# Mutating a nanobody against an Oceanobacillus SLAP domain protein

The target is a SLAP domain-containing protein from Oceanobacillus, and the sequence used here may be just one domain of it. The binding site is made of strands and neighboring loops, where acidic side chains sit among hydrophobic ones and some backbone is open to hydrogen bonding.

Target sequence: MQQLVFQSAWDKQIAPNDREKIIKLFNSSKDDLHTEITFLPIKQAFNHEHALLVTVLIHNFTDIDFPIENLQLSYYETNHPVAEHSFSFPGLTVTANTSMPWTFIFPHSSWLSEPLLQDGELIIIN

The binder is a 117-residue nanobody, which starts as: QVQLAESGGGLVQPGGSLRLSCSASGGRVGLVIMGWYRQAPGKQRELVASIFERNPDSTNYADSVKGRFTISRDNVEKRVYLEMNNLKPEDTAVYYCNALSSSNEYWGQGTQVTVSS

Modelled complex:
């Protein structure tokens, strides 16, 4: 049975309204896919350092733990890659049959073109 | 496991038209992007057109095919189409259906398009 988990720092910091939005998104999507890791978009934004923040709900629909180690991600908008970056968060694992919200930060140096914050999707690059 | 099947290739005269179709079957995965690549003998595989699954108005075309080719999809049948008009000899290639999920990339076996008089 798919479970929703908030990483401890997220759990302490998240605004109640944002928590409720993520819970609703989880409940509407927890039965959609059963065979792979998926990233369900929540929001995109820029920070003060001109980095791109991509917030997703990570669904691990597999029976295998998914550690975030050397994870190569491409951020797509309007059907082309906009930013690409490698992520490692030691000790961060999306365990089997677990969904977890997470924000991936794409530094400005990782941009291939100017993000428009429209129709953003995350894709794992191999 | 997702399987992609192309159809609609063939031999056509310059100025002619073809419609390629690609269907995705198998596997319970969310496809994010579907599209078409082509490879002519001795050349690298190149993007022809692609389309977002969640927003079919979000399309991308190679410059060499803009205005002549149109990508579209059928939401009910889960198919993607490539309408190819005003075909030129330089469009001759094997055309491959391509799909991306969040975690995997899938390719069809390819269909030959030959534009020759």
């Amino acid at each position: 049975m798919q479970q929703l988990v908030f990483q401890s720092a997220w759990d302490k910091q998240i605004a109640p309204n944002d928590r409720e939005k993520i819970i609703k998104l989880f409940n509407s999507s927890k039965d959609d896919l059963h065979t792979e890791i998926t990233f369900l978009p929540i929001k995109q934004a820029f920070n003060h350092e001109h980095a791109l923040l991509v917030t997703v709900l990570i669904h691990n629909f597999t029976d295998i733990d998914f550690p975030i180690e050397n994870l190569q991600l491409s951020y797509y908008e309007t059907n082309h890659p906009v930013a690409e970056h490698s992520f490692s968060f030691p000790g961060l694992t999306v365990t089997a049959n677990t969904s977890m919200p997470w924000t991936f930060i794409f530094p400005h140096s990782s941009w291939l073109s100017e993000p428009l914050l429209q129709d953003g999707e995350l894709i794992i690059i191999n | 496991q997702v399987q992609l099947a192309e159809s609609g290739g063939g031999l056509v005269q310059p100025g002619g038209s073809l419609r390629l179709s690609c269907s995705a079957s198998g596997g319970r995965v969310g496809l994010v992007i579907m599209g078409w690549y082509r490879q002519a003998p001795g050349k690298q595989r190149e993007l022809v057109a692609s389309i977002f699954e969640r927003n079919p108005d979000s399309t991308n075309y190679a410059d060499s095919v803009k205005g002549r080719f149109t990508i579209s999809r059928d939401n009910v049948e889960k198919r993607v189409y490539l309408e190819m008009n005003n075909l030129k000899p330089e469009d001759t290639a094997v055309y491959y259906c391509n799909a991306l999920s969040s975690s995997n990339e899938y390719w069809g076996q390819g269909t030959q398009v030959t534009v020759s008089s």

Residues are numbered sequentially along each chain, without an antibody numbering scheme. All structures and outcomes here come from computation, and none has been measured.

At the start, the nanobody's CDR1 and CDR2 loops lie near the target's Tyr76 to Asn79, Asp119 and Glu121. CDR3 meets target residues Glu36 to Phe39, along with Ile123 and Ile124. Each mutant is made from the best design so far and compared with it.

## L100F

Leu100, in the binder's CDR3, packs against the target's Ile123. With phenylalanine there, the design ranks worse and yields no reliable pose. A rigid ring may fit less easily than leucine, but there are no trustworthy contacts to confirm that.

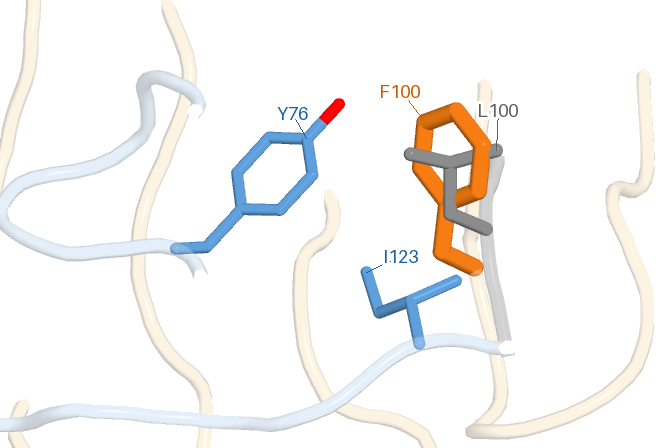
L100F near target Tyr76 and Ile123, with the old side chain in gray, the new one in orange and target residues in blue. Throughout, dashed lines are the polar contacts of just the one model drawn; the text counts only contacts that most of the models share.

## I33L

In CDR1, Ile33 rests on the target's Tyr76 and Asn79. Swapping it for leucine is expected to enhance affinity, and the mutation is carried forward.

Leu33 itself only grazes target Thr78 and Asn79, and binder Phe52 loses its contact with Glu77. The gains come elsewhere in CDR1: the backbones of Gly27 and Val29 hydrogen bond to the target's His34 and Asp32, respectively, and Val29 packs on target Leu40. Moving the side chain's branch away from the backbone may let the whole loop settle differently.

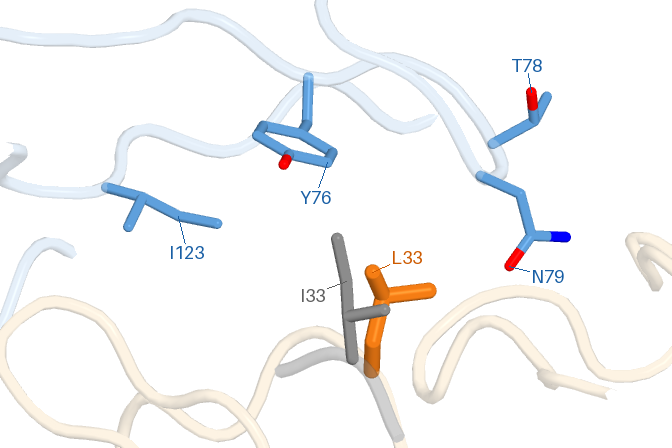
I33L with target Tyr76, Thr78, Asn79 and Ile123.

## F52R

Phe52 of CDR2 lies against the target's Thr78, Asp119 and Glu121. Computed binding goes up with arginine, so the best design so far now carries I33L/F52R.

Arg52 forms a salt bridge with Glu121, packs on Asp119 and hydrogen bonds to that residue's backbone, although binder Arg54 stops packing on Glu121. This acidic patch probably suits a positive hydrogen bond donor better than a nonpolar ring.

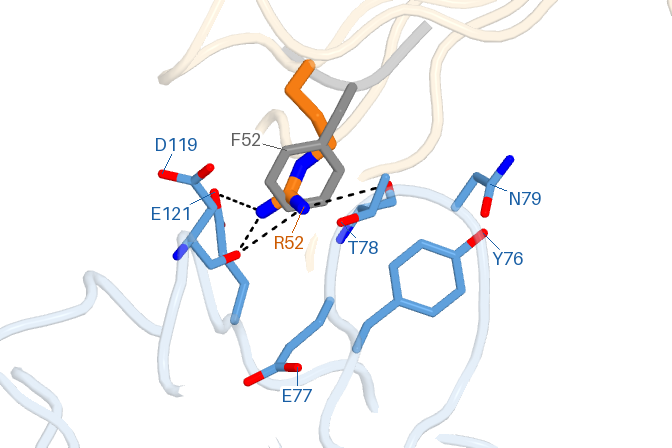
F52R beside target Tyr76 to Asn79, Asp119 and Glu121.

## S102T

Ser102 in CDR3 packs on the target's Thr38 and Phe39, hydrogen bonds to the Phe39 backbone and pairs backbone to backbone with Ile124. The threonine mutant ranks far worse.

Thr102 keeps all of this and adds packing on Ile37 and Ile124, while binder Val29 loses touch with target Ser29. Such small shifts do not explain so large a drop.

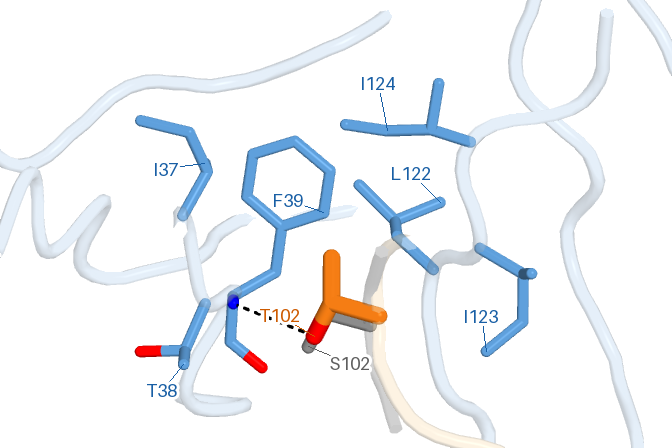
S102T between target Ile37 to Phe39 and Leu122 to Ile124.

## S102H

The same serine, held between target Phe39 and Ile124, next becomes histidine. This is expected to reduce affinity.

His102 preserves the serine's contacts and adds a hydrogen bond to Glu121. CDR1 rearranges, however: Arg28 picks up the target's Leu33 and Thr35, while Val29 lets go of Ser29 and Asp32. The cost may lie in that shift, though the link to position 102 is unclear.

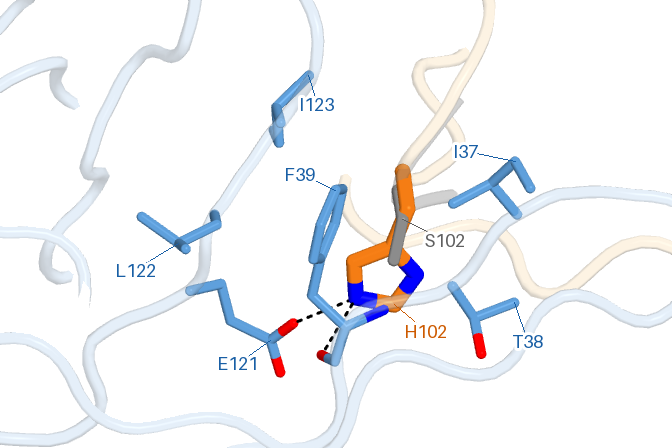
S102H with target Ile37 to Phe39 and Glu121 to Ile123.

## S103K

Next along CDR3, Ser103 hydrogen bonds to the target's Glu36 and to the backbone of Ile37. With lysine, computed binding falls sharply, and the complex cannot be modelled with confidence. A nearby glutamate might seem to invite a positive charge, but lysine is probably too long to replace a hydroxyl held so close to the target's backbone.

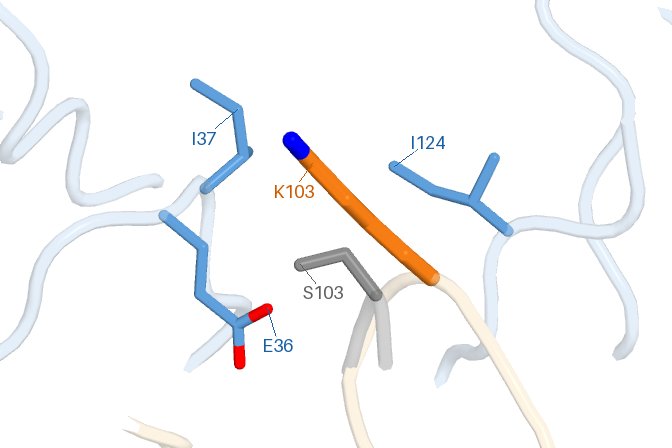
S103K near target Glu36, Ile37 and Ile124.

## S103G

Glycine removes the Ser103 side chain that reaches toward target Glu36 and Ile37. This mutant also ranks far worse and has no dependable pose. Small size alone is apparently not enough: the hydroxyl likely matters, and glycine may also loosen the loop.

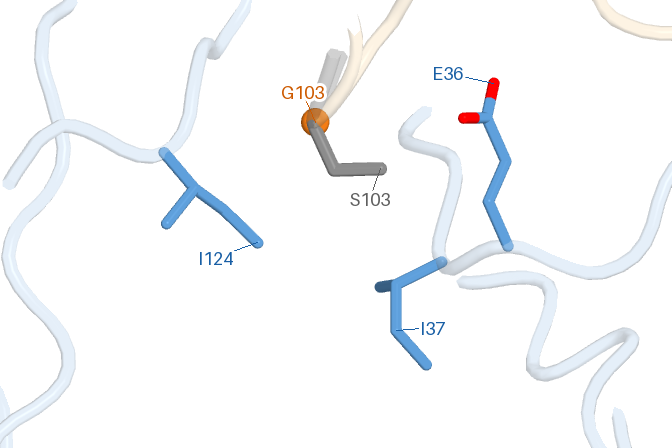
S103G, laid onto the earlier design's pose, with target Glu36, Ile37 and Ile124.

## G27T

Gly27 in CDR1 makes only light contact with the target's Asp32, Leu33 and His34. Threonine is expected to reduce affinity greatly, and no convincing pose emerges. Glycine can adopt backbone angles that a branched residue strongly disfavors, so its value may lie in shaping the loop.

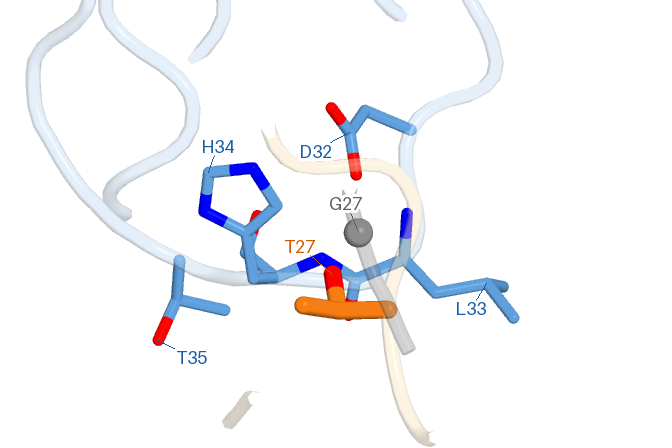
G27T, laid onto the earlier design's pose, beside target Asp32 to Thr35.

## R52Y

The binder's Arg52 holds the target's Asp119 and forms a salt bridge with Glu121. Putting tyrosine in its place makes computed binding go down.

Tyr52 packs on Thr78 and Asp119 and hydrogen bonds to their backbones, but the salt bridge is gone. Binder Ser103 also loses its hydrogen bond to Glu36 while gaining packing on Ile37. With both phenylalanine and tyrosine ranking below arginine, charge looks like the useful feature here.

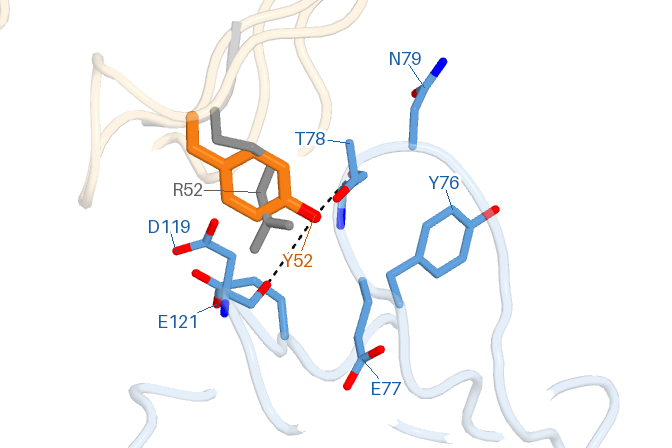
R52Y beside target Tyr76 to Asn79, Asp119 and Glu121.

## L100R

Binder Leu100, still packed on target Ile123, now becomes arginine. The mutant ranks better, making I33L/F52R/L100R the best design so far.

Arg100 packs on Ile123 too and forms no new salt bridge, so the contacts leave the gain unexplained. Its flexible stem may cover the isoleucine more easily than a phenylalanine ring, while its charge could complement the generally acidic site.

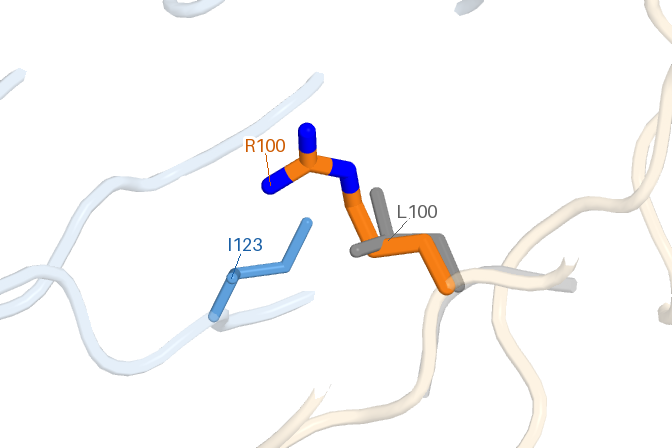
L100R with target Ile123.

## S58F

Ser58 of CDR2 only brushes the target's Thr78 and Asp119. Phenylalanine leaves computed binding about the same, and serine stays.

The ring packs on both residues, its backbone hydrogen bonds to target Asn79, and binder Arg52 gains packing on Thr78. These additions may be too peripheral to count for much.

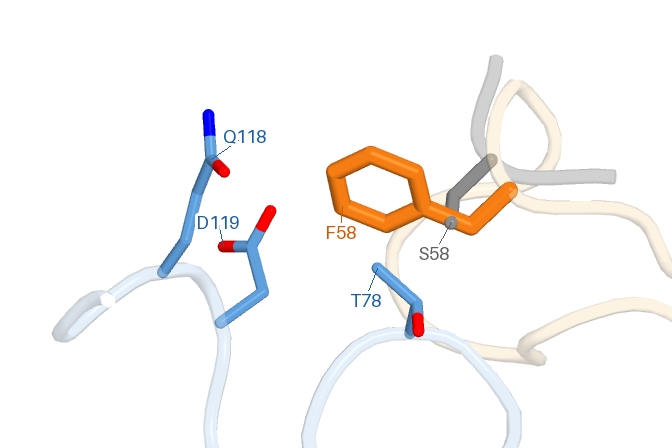
S58F near target Thr78, Gln118 and Asp119.

## G30R

Gly30 in CDR1 lies just within reach of the target's His34 and Thr38. The design ranks worse with arginine at this position.

Arg30 packs on Leu40 and forms a salt bridge with Glu121, and binder residues 33, 50 and 52 gain contacts around Thr78 and Asn79. But binder Arg28 and Val29 lose their backbone hydrogen bonds to Asp32, and Val29 leaves target Ser29. Glu121 already pairs with the binder's Arg52 and Arg54, so another partner may not repay the disturbance to CDR1.

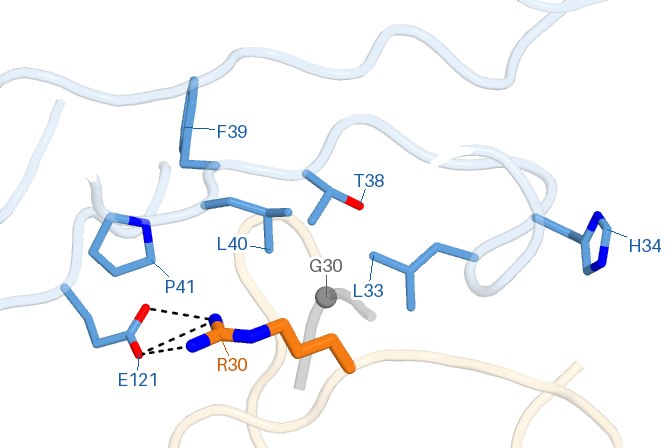
G30R with target Leu33, His34, Thr38 to Pro41 and Glu121.

## S102T with Arg100 in place

Binder Ser102 still contacts the target's Thr38, Phe39 and Ile124, and threonine is now tried alongside Arg100. This time the design ranks about the same, and serine is retained.

Thr102 again keeps the hydrogen bonds and adds packing on Ile37 and Ile124, now with no losses elsewhere. The earlier penalty may depend on the surrounding sequence or reflect variability in the predictions. In neither setting does the extra methyl help.

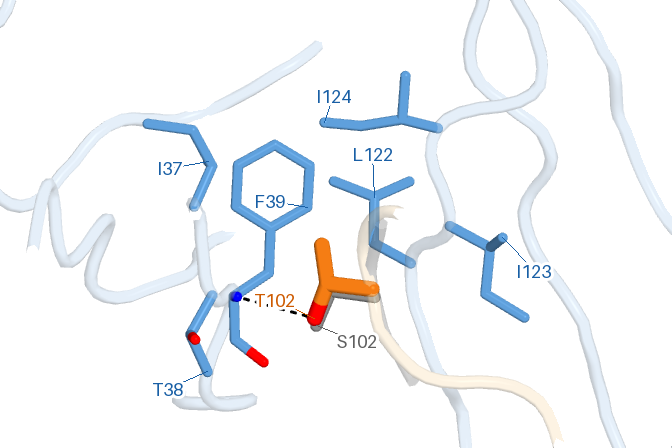
S102T in the Arg100 design, between target Ile37 to Phe39 and Leu122 to Ile124.

## S103V

In the best design so far, Ser103 packs on target Glu36 and hydrogen bonds to the Ile37 backbone. A large loss of affinity is expected with valine.

Val103 packs on Glu36, Ile37 and Ile124, and binder Leu33 gains contact with Asn79, but the hydrogen bond disappears. Lysine, glycine and valine all lack serine's short-reach hydroxyl, which is the likeliest common cause.

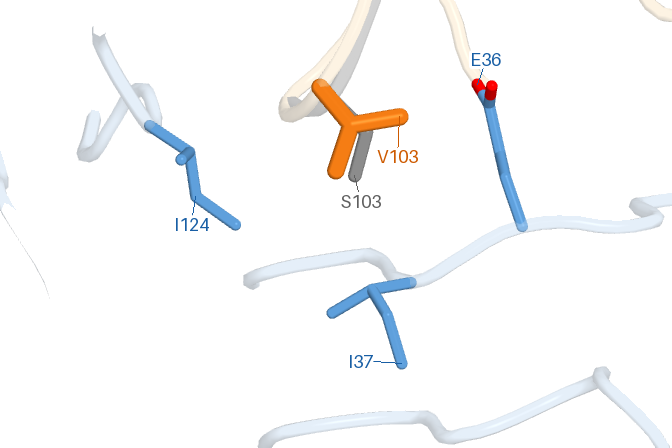
S103V against target Glu36, Ile37 and Ile124.

## S102D

Aspartate replaces binder Ser102 where it meets the backbones of target Phe39 and Ile124. Computed binding drops steeply, with no credible pose. A carboxylate cannot donate a hydrogen bond as serine, threonine and histidine can, and its charge is probably unwelcome at this acidic site.

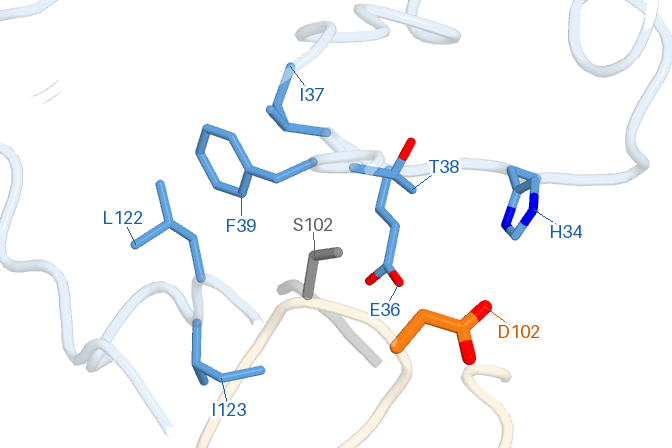
S102D with target His34, Glu36 to Phe39, Leu122 and Ile123.

## S58N

Binder Ser58, with its faint contact to target Thr78 and Asp119, becomes asparagine. The ranking is essentially unchanged, so the mutation is not kept. Asn58 does hydrogen bond to Asp119, but an exposed bond like this may merely replace one with water.

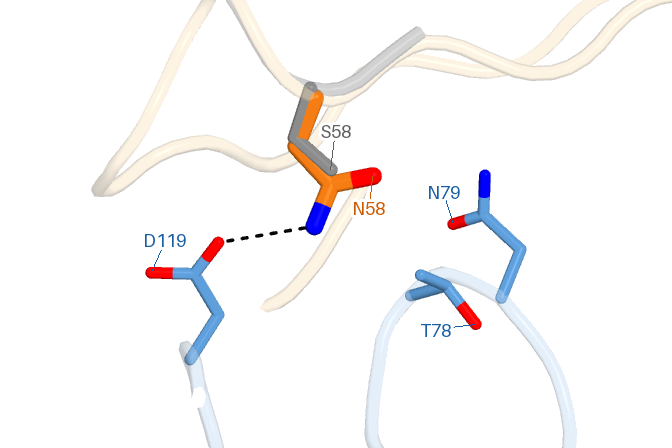
S58N near target Thr78, Asn79 and Asp119.

## L33V

By now the binder's Leu33 packs on target Tyr76. Shortening it to valine ranks far worse and leaves the pose uncertain. Valine may struggle to reach the tyrosine, and like the original isoleucine it branches next to the backbone, which could unsettle CDR1.

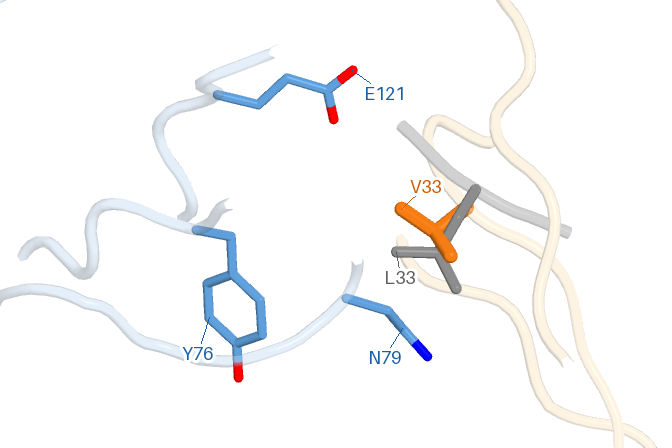
L33V with target Tyr76, Asn79 and Glu121.

## The final design

The best design overall is I33L/F52R/L100R. It ranks far better than the start, although its predicted interface is only moderately confident.

Final sequence: QVQLAESGGGLVQPGGSLRLSCSASGGRVGLVLMGWYRQAPGKQRELVASIRERNPDSTNYADSVKGRFTISRDNVEKRVYLEMNNLKPEDTAVYYCNARSSSNEYWGQGTQVTVSS

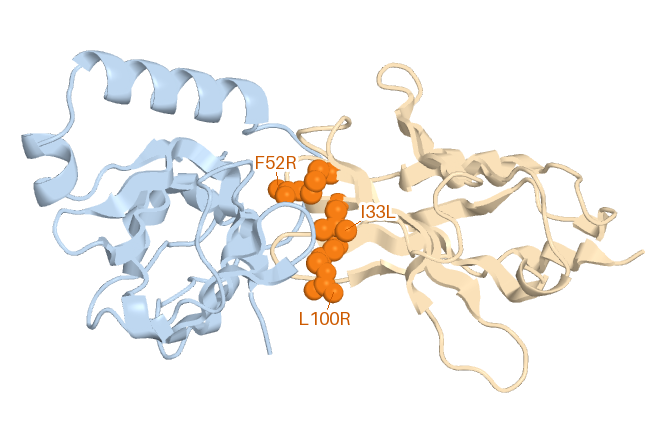
The final complex, with the target in pale blue, the binder in pale orange and side chains that differ from the start as orange spheres.

## What this target wants

The predictions favor small, polar residues where CDR3 meets the target's strands. Binder Ser102 and Ser103 hydrogen bond to the backbones of Phe39, Ile124 and Ile37, while Ser101, Asn104 and Tyr106, which were not varied, bond to Glu36. Position 103 prefers serine to everything tried. At 102, threonine is at best neutral, and histidine and especially aspartate are disfavored.

The target's Asp119 and Glu121 favor arginine over an aromatic ring at binder position 52, supported by Arg54 and Asn55. Arginine is also preferred at 100, over Ile123. In CDR1, the models favor leucine at 33 against Tyr76, and glycines at 27 and 30, probably to keep the loop close to target Asp32. Position 58 accepts different side chains without benefit.

The changes to avoid are a ring at 100, valine at 33, and those that trade backbone hydrogen bonds for extra packing or another salt bridge.